Designing a nanobody against SpoVG

The target is the bacterial septation protein SpoVG: MQITEVKVLPVNGDERLKAFVSIKLDACFVVRDMKIIQGNNGLFVAMPAKKMKDGTYRDLIHPLDQQTREMVEGLVLDEYKKVTSENVKKFSVVEGTQSKHVATV

The starting nanobody, numbered sequentially rather than by an antibody scheme, is: QVQLVESGGGLVQAGGSLRLSCAASGFNISGQSMYWYRQAPGKEREWVAAILTTGGSIEYADSVKGRFTISRDNAKNTVYLQMNSLKPEDTAVYYCYVHGDDDYWGQGTQVTVSA

Computed backbone of the complex, before any changes:
Amino acid sequence: MQITEVKVLPVNGDERLKAFVSIKLDACFVVRDMKIIQGNNGLFVAMPAKKMKDGTYRDLIHPLDQQTREMVEGLVLDEYKKVTSENVKKFSVVEGTQSKHVATV
Amino acid sequence: QVQLVESGGGLVQAGGSLRLSCAASGFNISGQSMYWYRQAPGKEREWVAAILTTGGSIEYADSVKGRFTISRDNAKNTVYLQMNSLKPEDTAVYYCYVHGDDDYWGQGTQVTVSA
Repeated sequence: MQITEVKVLPVNGDERLKAFVSIKLDACFVVRDMKIIQGNNGLFVAMPAKKMKDGTYRDLIHPLDQQTREMVEGLVLDEYKKVTSENVKKFSVVEGTQSKHVATV
Repeated sequence: QVQLVESGGGLVQAGGSLRLSCAASGFNISGQSMYWYRQAPGKEREWVAAILTTGGSIEYADSVKGRFTISRDNAKNTVYLQMNSLKPEDTAVYYCYVHGDDDYWGQGTQVTVSA
């Protein structure tokens, strides 16, 4: 099983909910409505879940082993860092060292 | 061709109510999670509410919980945001958004809440 795409939609201005996430598996299956949550010990990835009548949450889609969970979480959190820390989209064609194709000017 | 068109914005006094609509075309909203964002002048765009496909979940930003209600009408392919007990700090352009295969934003609708 390969994660072939990670999409992160950041949530600004909330202390707990940091992003909504979707992933594609083997380019043919999508998992929607994952979340990045600020926990007490750092960020974690919450799986798509249903709130039950008793107030508890039941995951609808989740990894079956720890290795898979860590791989998914790692890829998602890495994409979150990229999206939130690389907000500067403007390229300077003069100052680029590796962006010569972008510097077609 | 995907398009999102917001409507229902306007000027309202504090404590008042407005209902925003987001009409979608080029895709079926019943299969998609739909979002409201807003942007006040000089501030970053911030998330307001979401209506998710998985488990039928509805989520709100803390600043609007208990005052705003997101809903959808799949037959009309439209998402709504009912805004009650409006405050001056709710003044912003409100955007509808779909996050899926491609990212699509509406053009926005202005909401102005006077004291």

All structures and effects on binding described here are computed, not measured.

Binder Leu52 in CDR2 rests against target Phe20 and Asp33, while Asp101 in CDR3 pairs with target Lys24 and hydrogen-bonds through its backbone to Lys7. Does p.Leu52Ile/p.Asp101Lys give SpoVG a stronger partner than the starting design, our baseline?

Result: No, a weaker one is predicted, with no reliable placement. Lys101 probably turns an attraction to target Lys24 into repulsion, although Ile52 may contribute.

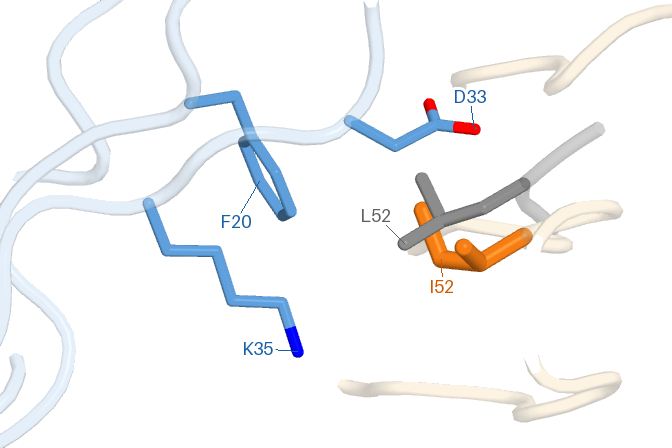
Binder p.Leu52Ile near target Phe20, Asp33 and Lys35, with the old side chain gray, the new one orange and target residues blue. Throughout, dashed lines are the polar contacts of just the one model drawn; a bond that most other predictions lack is treated as absent in the text.

Binder Tyr35 in CDR1 lies on target Leu9 and Phe20, and Gly100 in CDR3 grazes target Lys7 and Arg32. Is it true that p.Tyr35Phe/p.Gly100Ser binds more poorly than the baseline?

Result: No, predicted binding is comparable, and the baseline stays. Phe35 keeps the same packing, suggesting that the ring matters more than the hydroxyl. Ser100 only brushes target Arg32.

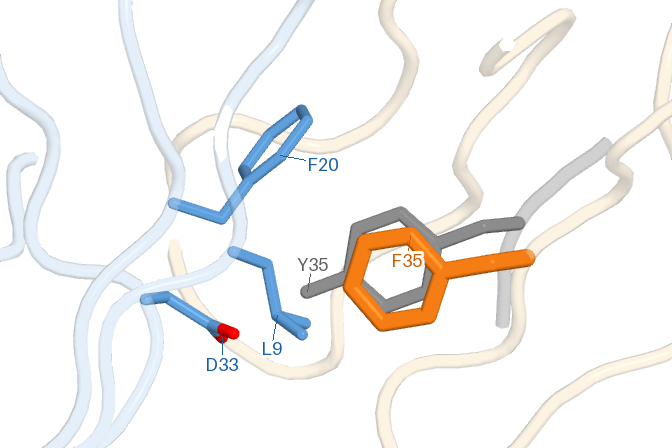
Binder p.Tyr35Phe with target Leu9, Phe20 and Asp33.

Binder Gly31 in CDR1 skims target Arg32, and Ala50 in CDR2 sits against target Phe20. What happens to binding with p.Gly31Glu/p.Ala50Asp?

Result: Predicted binding gets much weaker, and no convincing complex forms. Burying a carboxylate against an aromatic ring is a plausible cost, as is losing glycine's flexibility.

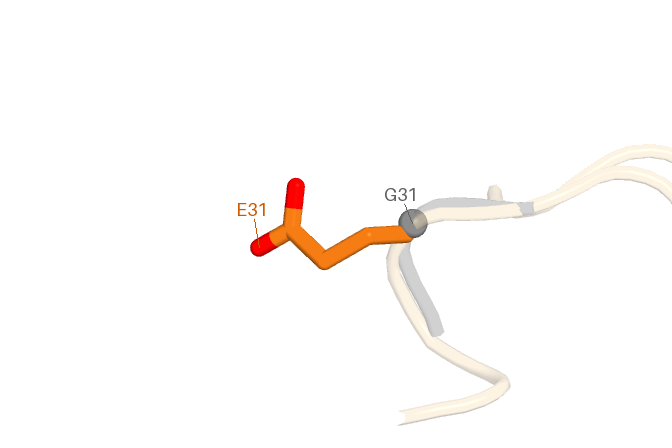
Binder p.Gly31Glu overlaid on the baseline pose, with no target residue close enough to draw.

Binder Gln32 in CDR1 hardly reaches target Arg32. In CDR2, Leu52 contacts target Phe20 and Asp33, and Ser57 has no steady partner. Does p.Gln32Glu/p.Leu52Glu/p.Ser57Met make a stronger partner?

Result: Yes, a stronger one is predicted, and it becomes the baseline. The binder shifts, Glu32 forms a salt bridge with target Arg32, and Met57 packs against target Ala49 and Tyr57. Glu52 pairs with target Lys35 despite lying near the like-charged Asp33. Charge matching and added nonpolar contact may both help.

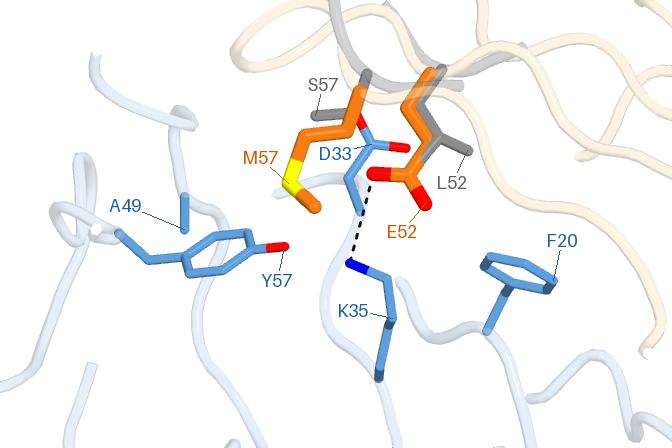
Binder p.Leu52Glu/p.Ser57Met with target Phe20, Asp33, Lys35, Ala49 and Tyr57.

Binder Gly31 lies at the edge of target Arg32, and Gly55 in CDR2 just reaches target Ala49, Lys50 and Leu60. Would p.Gly31Leu/p.Gly55Lys bind more poorly?

Result: Yes, far more poorly in the prediction, with no dependable pose. These loops may need glycine's compactness, and Lys55 would bring positive charge near target Lys50.

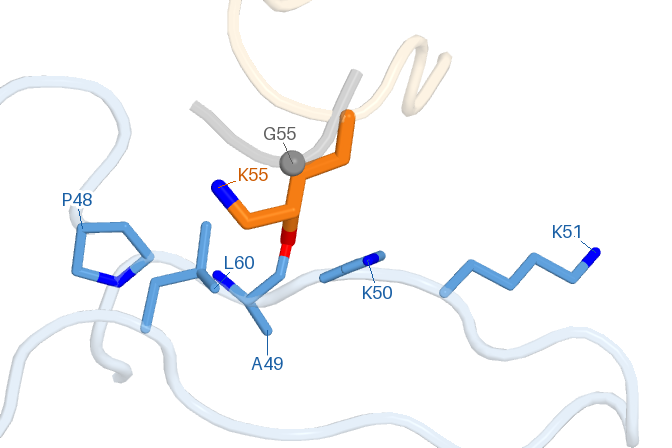
Binder p.Gly55Lys with target Pro48, Ala49, Lys50, Lys51 and Leu60.

Binder Glu52 and Glu59, both in CDR2, form salt bridges with target Lys35. What happens if we go with p.Glu52Lys/p.Glu59Val?

Result: Modelled binding weakens sharply, and the placement becomes uncertain. Target Lys35 would lose its acidic partners and face another lysine, which likely outweighs any attraction between Lys52 and target Asp33.

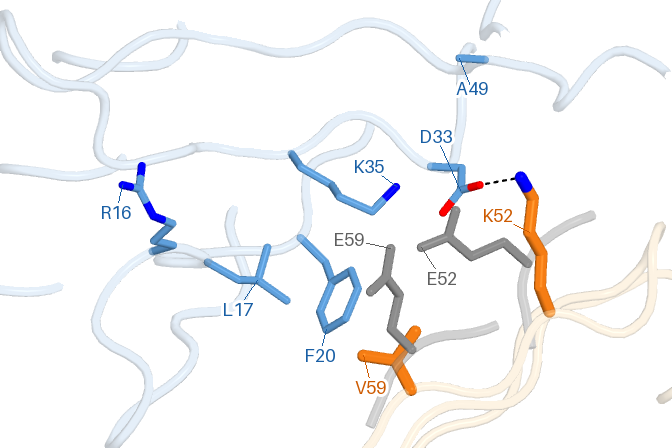
Binder p.Glu52Lys/p.Glu59Val with target Leu17, Phe20, Asp33 and Lys35 among the residues drawn.

In CDR2, the backbones of Thr53 and Thr54 hydrogen-bond to target Asp33. Thr54 also bonds to it through its hydroxyl and nestles against target Pro48. Does p.Thr53Asn/p.Thr54Arg give the target a stronger partner?

Result: No, a much weaker one is expected, without a credible pose. Arginine complements aspartate in charge, but is probably too long to reproduce threonine's close fit.

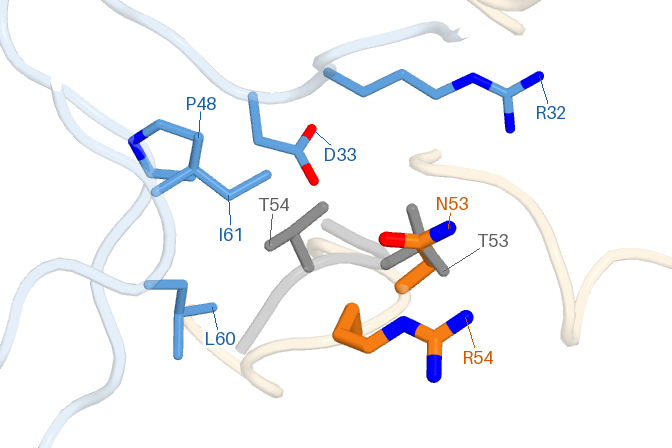
Binder p.Thr53Asn/p.Thr54Arg with target Arg32, Asp33, Pro48, Leu60 and Ile61.

Binder Ser33 in CDR1 hydrogen-bonds to target Asp33, and Ala50 touches target Phe20. Is p.Ser33Ala/p.Ala50Ser a poorer binder than the baseline?

Result: Yes, predicted binding is far poorer. Ala33 cannot make the hydrogen bond, and in the shifted pose Thr54 loses its packing on target Asp33 and Pro48. Ser50 still meets target Phe20, though a polar group may suit that ring less well.

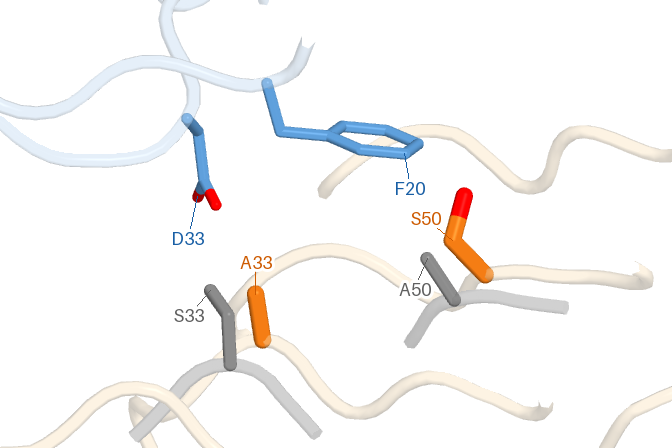
Binder p.Ser33Ala/p.Ala50Ser with target Phe20 and Asp33.

Binder Ser33 offers its hydroxyl to target Asp33, while Tyr97 in CDR3 leans on target Leu9. How does binding respond to p.Ser33Tyr/p.Tyr97Arg?

Result: It drops steeply in the model, leaving no trustworthy arrangement. Tyr33 likely crowds a site fitted to serine, and Arg97 puts charge against a hydrophobic residue.

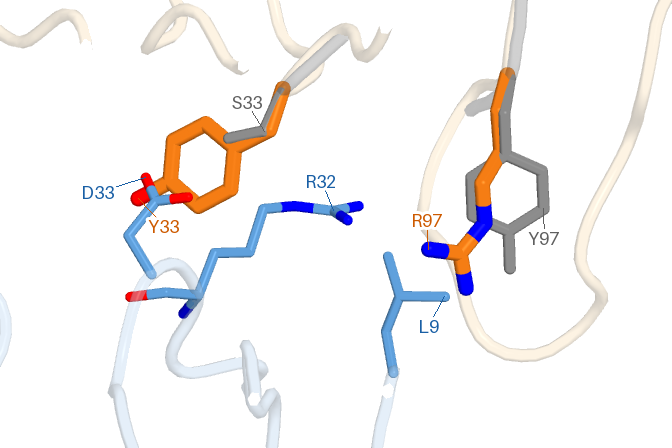
Binder p.Ser33Tyr/p.Tyr97Arg overlaid on the baseline pose, with target Leu9, Arg32 and Asp33.

Binder Thr53 and Gly100 make backbone hydrogen bonds to target Asp33 and Lys7, respectively. Does p.Thr53Val/p.Gly100Leu make a stronger partner?

Result: Yes, a stronger one is predicted, and both substitutions enter the baseline. Val53, shaped like threonine, keeps the backbone bond, while Leu100 only grazes target Lys24 and Arg32. As the binder shifts, Thr54 reaches target Leu60 and His99 bonds to target Glu5, but framework Tyr37 and Arg45 let go of target Leu9, Pro10 and Asn12. The gain may come from this reseating.

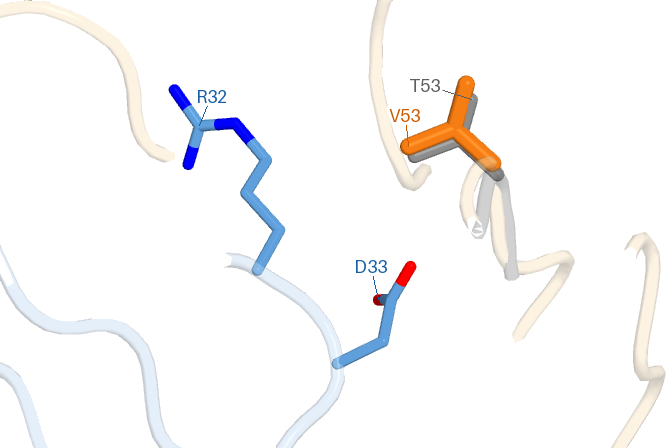
Binder p.Thr53Val with target Arg32 and Asp33.

Binder Glu32 pairs with target Arg32, Val53 and Thr54 hold target Asp33, and Thr54 also fits against target Pro48 and Leu60. Does p.Glu32Tyr/p.Val53Tyr/p.Thr54Tyr bind more poorly?

Result: Yes, far more poorly by prediction, and no pose is reliable. The salt bridge cannot form, and adjacent bulky rings probably keep CDR2 away from target Asp33.

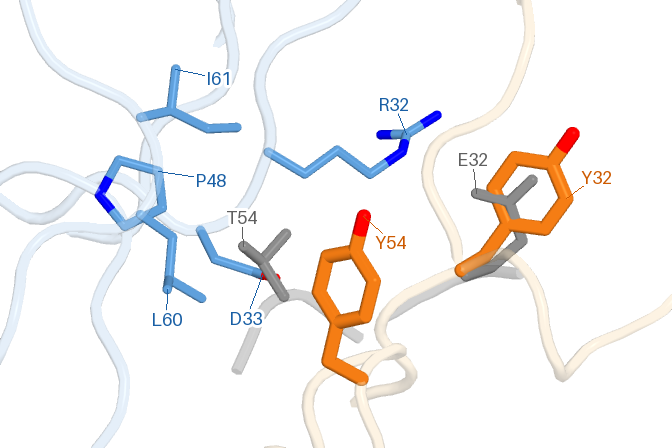
Binder p.Glu32Tyr/p.Thr54Tyr overlaid on the baseline pose, with target Arg32, Asp33, Pro48, Leu60 and Ile61.

Binder Val53 bonds to target Asp33 through its backbone, and Gly55 skirts target Ala49, Lys50 and Leu60. What happens with p.Val53Ala/p.Gly55Leu?

Result: Predicted binding gets weaker. Ala53 keeps the bond and Leu55 packs on target Lys50 and Leu60, but Thr54 loses target Pro48 and Leu60, and Met57 loses target Tyr57. The new contact seems to come at its neighbors' expense.

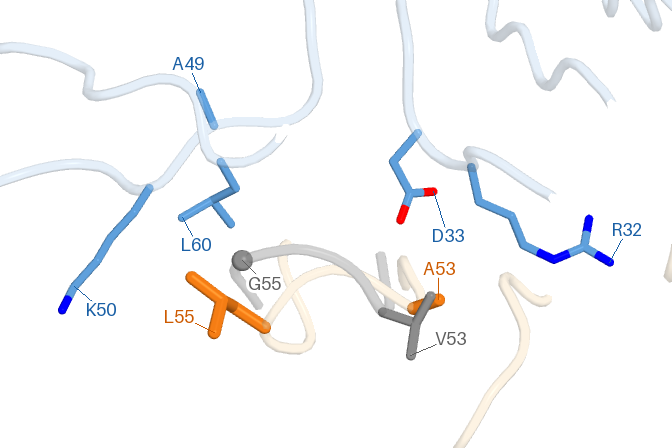
Binder p.Val53Ala/p.Gly55Leu with target Arg32, Asp33, Ala49, Lys50 and Leu60.

Binder Ile58 in CDR2 has no lasting target contact, and Tyr97 rests on target Leu9. Does p.Ile58Leu/p.Tyr97Phe give SpoVG a stronger partner?

Result: Yes, the model predicts a stronger one, and it becomes the baseline. Phe97 stays on target Leu9, Leu58 still has no steady partner, and the Leu100 backbone gains a hydrogen bond to target Lys24. These small changes do not clearly explain the gain.

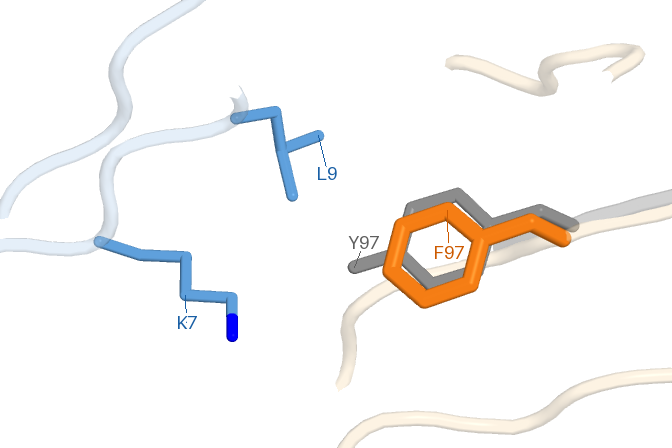
Binder p.Tyr97Phe with target Lys7 and Leu9.

Binder Glu52 bridges to target Lys35, Val53 contacts target Arg32 and Asp33, and the Leu100 backbone bonds to target Lys24. Is p.Glu52Asp/p.Val53Ile/p.Leu100Tyr a poorer binder?

Result: Yes, much poorer in the prediction. Ile53 preserves valine's contacts, but the pose shifts, Tyr100 lacks the bond to target Lys24, and Thr54 releases target Asp33. Asp52, perhaps too short, misses target Lys35 while remaining near the negative Asp33.

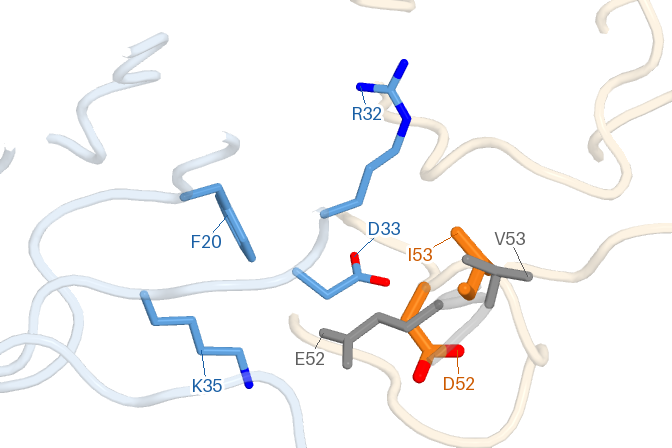
Binder p.Glu52Asp/p.Val53Ile with target Phe20, Arg32, Asp33 and Lys35.

Binder Ser33 bonds to target Asp33. His99 in CDR3 packs on target Lys7 and hydrogen-bonds to target Glu5 and, through its backbone, Arg32. What does p.Ser33Lys/p.His99Trp do to binding?

Result: Computed binding becomes much weaker, even though Lys33 pairs with target Asp33 and Trp99 spreads over target Lys7 to Leu9 and Phe20 to Ser22. The larger residues appear to displace CDR2: Ala50, Glu52 and Val53 lose their packing or bonds to target Phe20, Lys35 and Asp33, respectively.

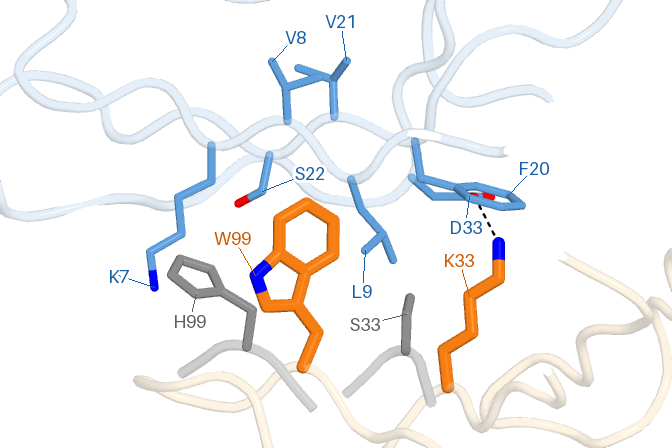
Binder p.Ser33Lys/p.His99Trp with target Lys7, Leu9, Phe20, Ser22 and Asp33 among the residues drawn.

Binder Val53 and Thr54 grip target Asp33, while His99 touches target Glu5, Lys7 and Arg32. Could p.Val53His/p.Thr54Arg/p.His99Glu be a stronger partner?

Result: No, a far weaker one is predicted, with no settled pose. Bulk at binder positions 53 and 54 again seems a poor fit, and Glu99 may repel target Glu5.

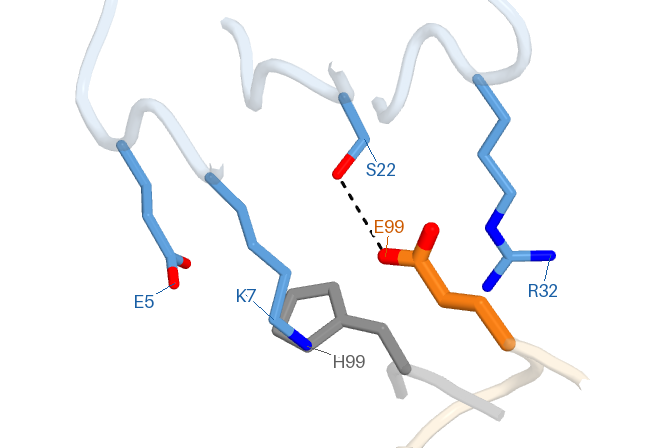
Binder p.His99Glu with target Glu5, Lys7, Ser22 and Arg32.

Binder Glu52 pairs with target Lys35, Met57 lies on target Tyr57, and Phe97 meets target Leu9. Would p.Glu52Leu/p.Met57Glu/p.Phe97Tyr bind more poorly?

Result: Yes, modelled binding is far poorer. In a shifted pose, Leu52 returns to target Phe20 and Asp33, Tyr97 keeps target Leu9, and Glu57 pairs with target Lys35 instead of packing on Tyr57. Moving the salt bridge apparently cannot make up for the combined changes.

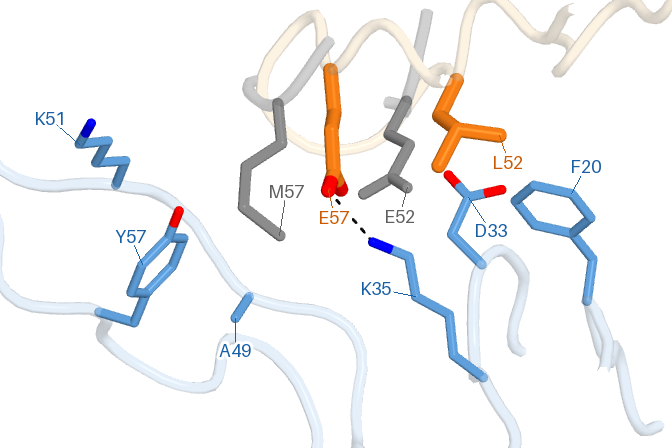
Binder p.Glu52Leu/p.Met57Glu with target Phe20, Asp33, Lys35, Ala49, Lys51 and Tyr57.

Binder Glu32 and Glu59 pair with target Arg32 and Lys35, respectively, and Ser33 bonds to target Asp33. What happens if we choose p.Glu32Leu/p.Ser33Arg/p.Glu59Tyr?

Result: Predicted binding falls greatly, and the binder cannot be placed with confidence. Removing the acidic partners while crowding serine's site is the likely cause.

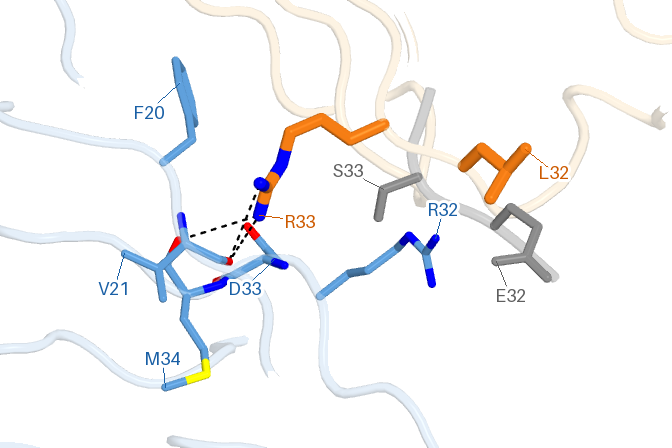
Binder p.Glu32Leu/p.Ser33Arg with target Phe20, Val21, Arg32, Asp33 and Met34.

Binder Phe97 covers target Leu9, and His99 contacts target Glu5, Lys7 and Arg32. Does p.Phe97Met/p.His99Lys give the target a stronger partner?

Result: No, a much weaker one is expected. Both new residues pack on target Leu9, but histidine's contacts disappear, as do the links from Leu100 to target Lys24 and from Asp103 to target Lys7. CDR3 seems to lose its polar anchoring.

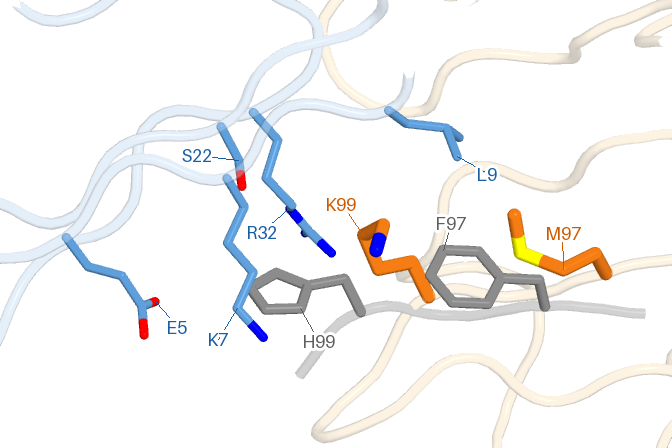
Binder p.Phe97Met/p.His99Lys with target Glu5, Lys7, Leu9, Ser22 and Arg32.

The best design carries p.Gln32Glu/p.Leu52Glu/p.Thr53Val/p.Ser57Met/p.Ile58Leu/p.Tyr97Phe/p.Gly100Leu. It has a confidently modelled interface and is predicted to bind far better than the start.

Its sequence is: QVQLVESGGGLVQAGGSLRLSCAASGFNISGESMYWYRQAPGKEREWVAAIEVTGGMLEYADSVKGRFTISRDNAKNTVYLQMNSLKPEDTAVYYCFVHLDDDYWGQGTQVTVSA

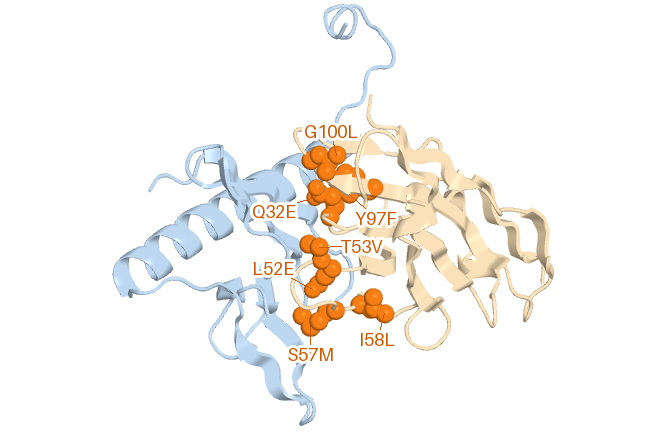
The final complex, with the target pale blue, the binder pale orange and side chains that differ from the start as orange spheres.

Because substitutions came in groups, individual preferences remain inferences. The predictions favor holding target Asp33 with the small hydroxyl-bearing Ser33 and Thr54, beside a compact Val53. They favor glutamate at binder position 32 for target Arg32, and at 52 and 59 for target Lys35. The hydrophobic patch of target Leu9, Val11, Leu17 and Phe20 suits aromatic rings at binder positions 35, 47 and 97, with a small Ala50. Binder Met57 covers target Tyr57, while His99, the Leu100 backbone and Asp103 secure target Glu5, Lys7 and Lys24.

The predictions argue against large residues at binder positions 33 and 54, even positive ones that could pair with target Asp33. They also disfavor replacing Gly31, Gly55 or His99, putting charge against the hydrophobic patch, facing target lysines with lysine, and adding contacts that dislodge CDR2.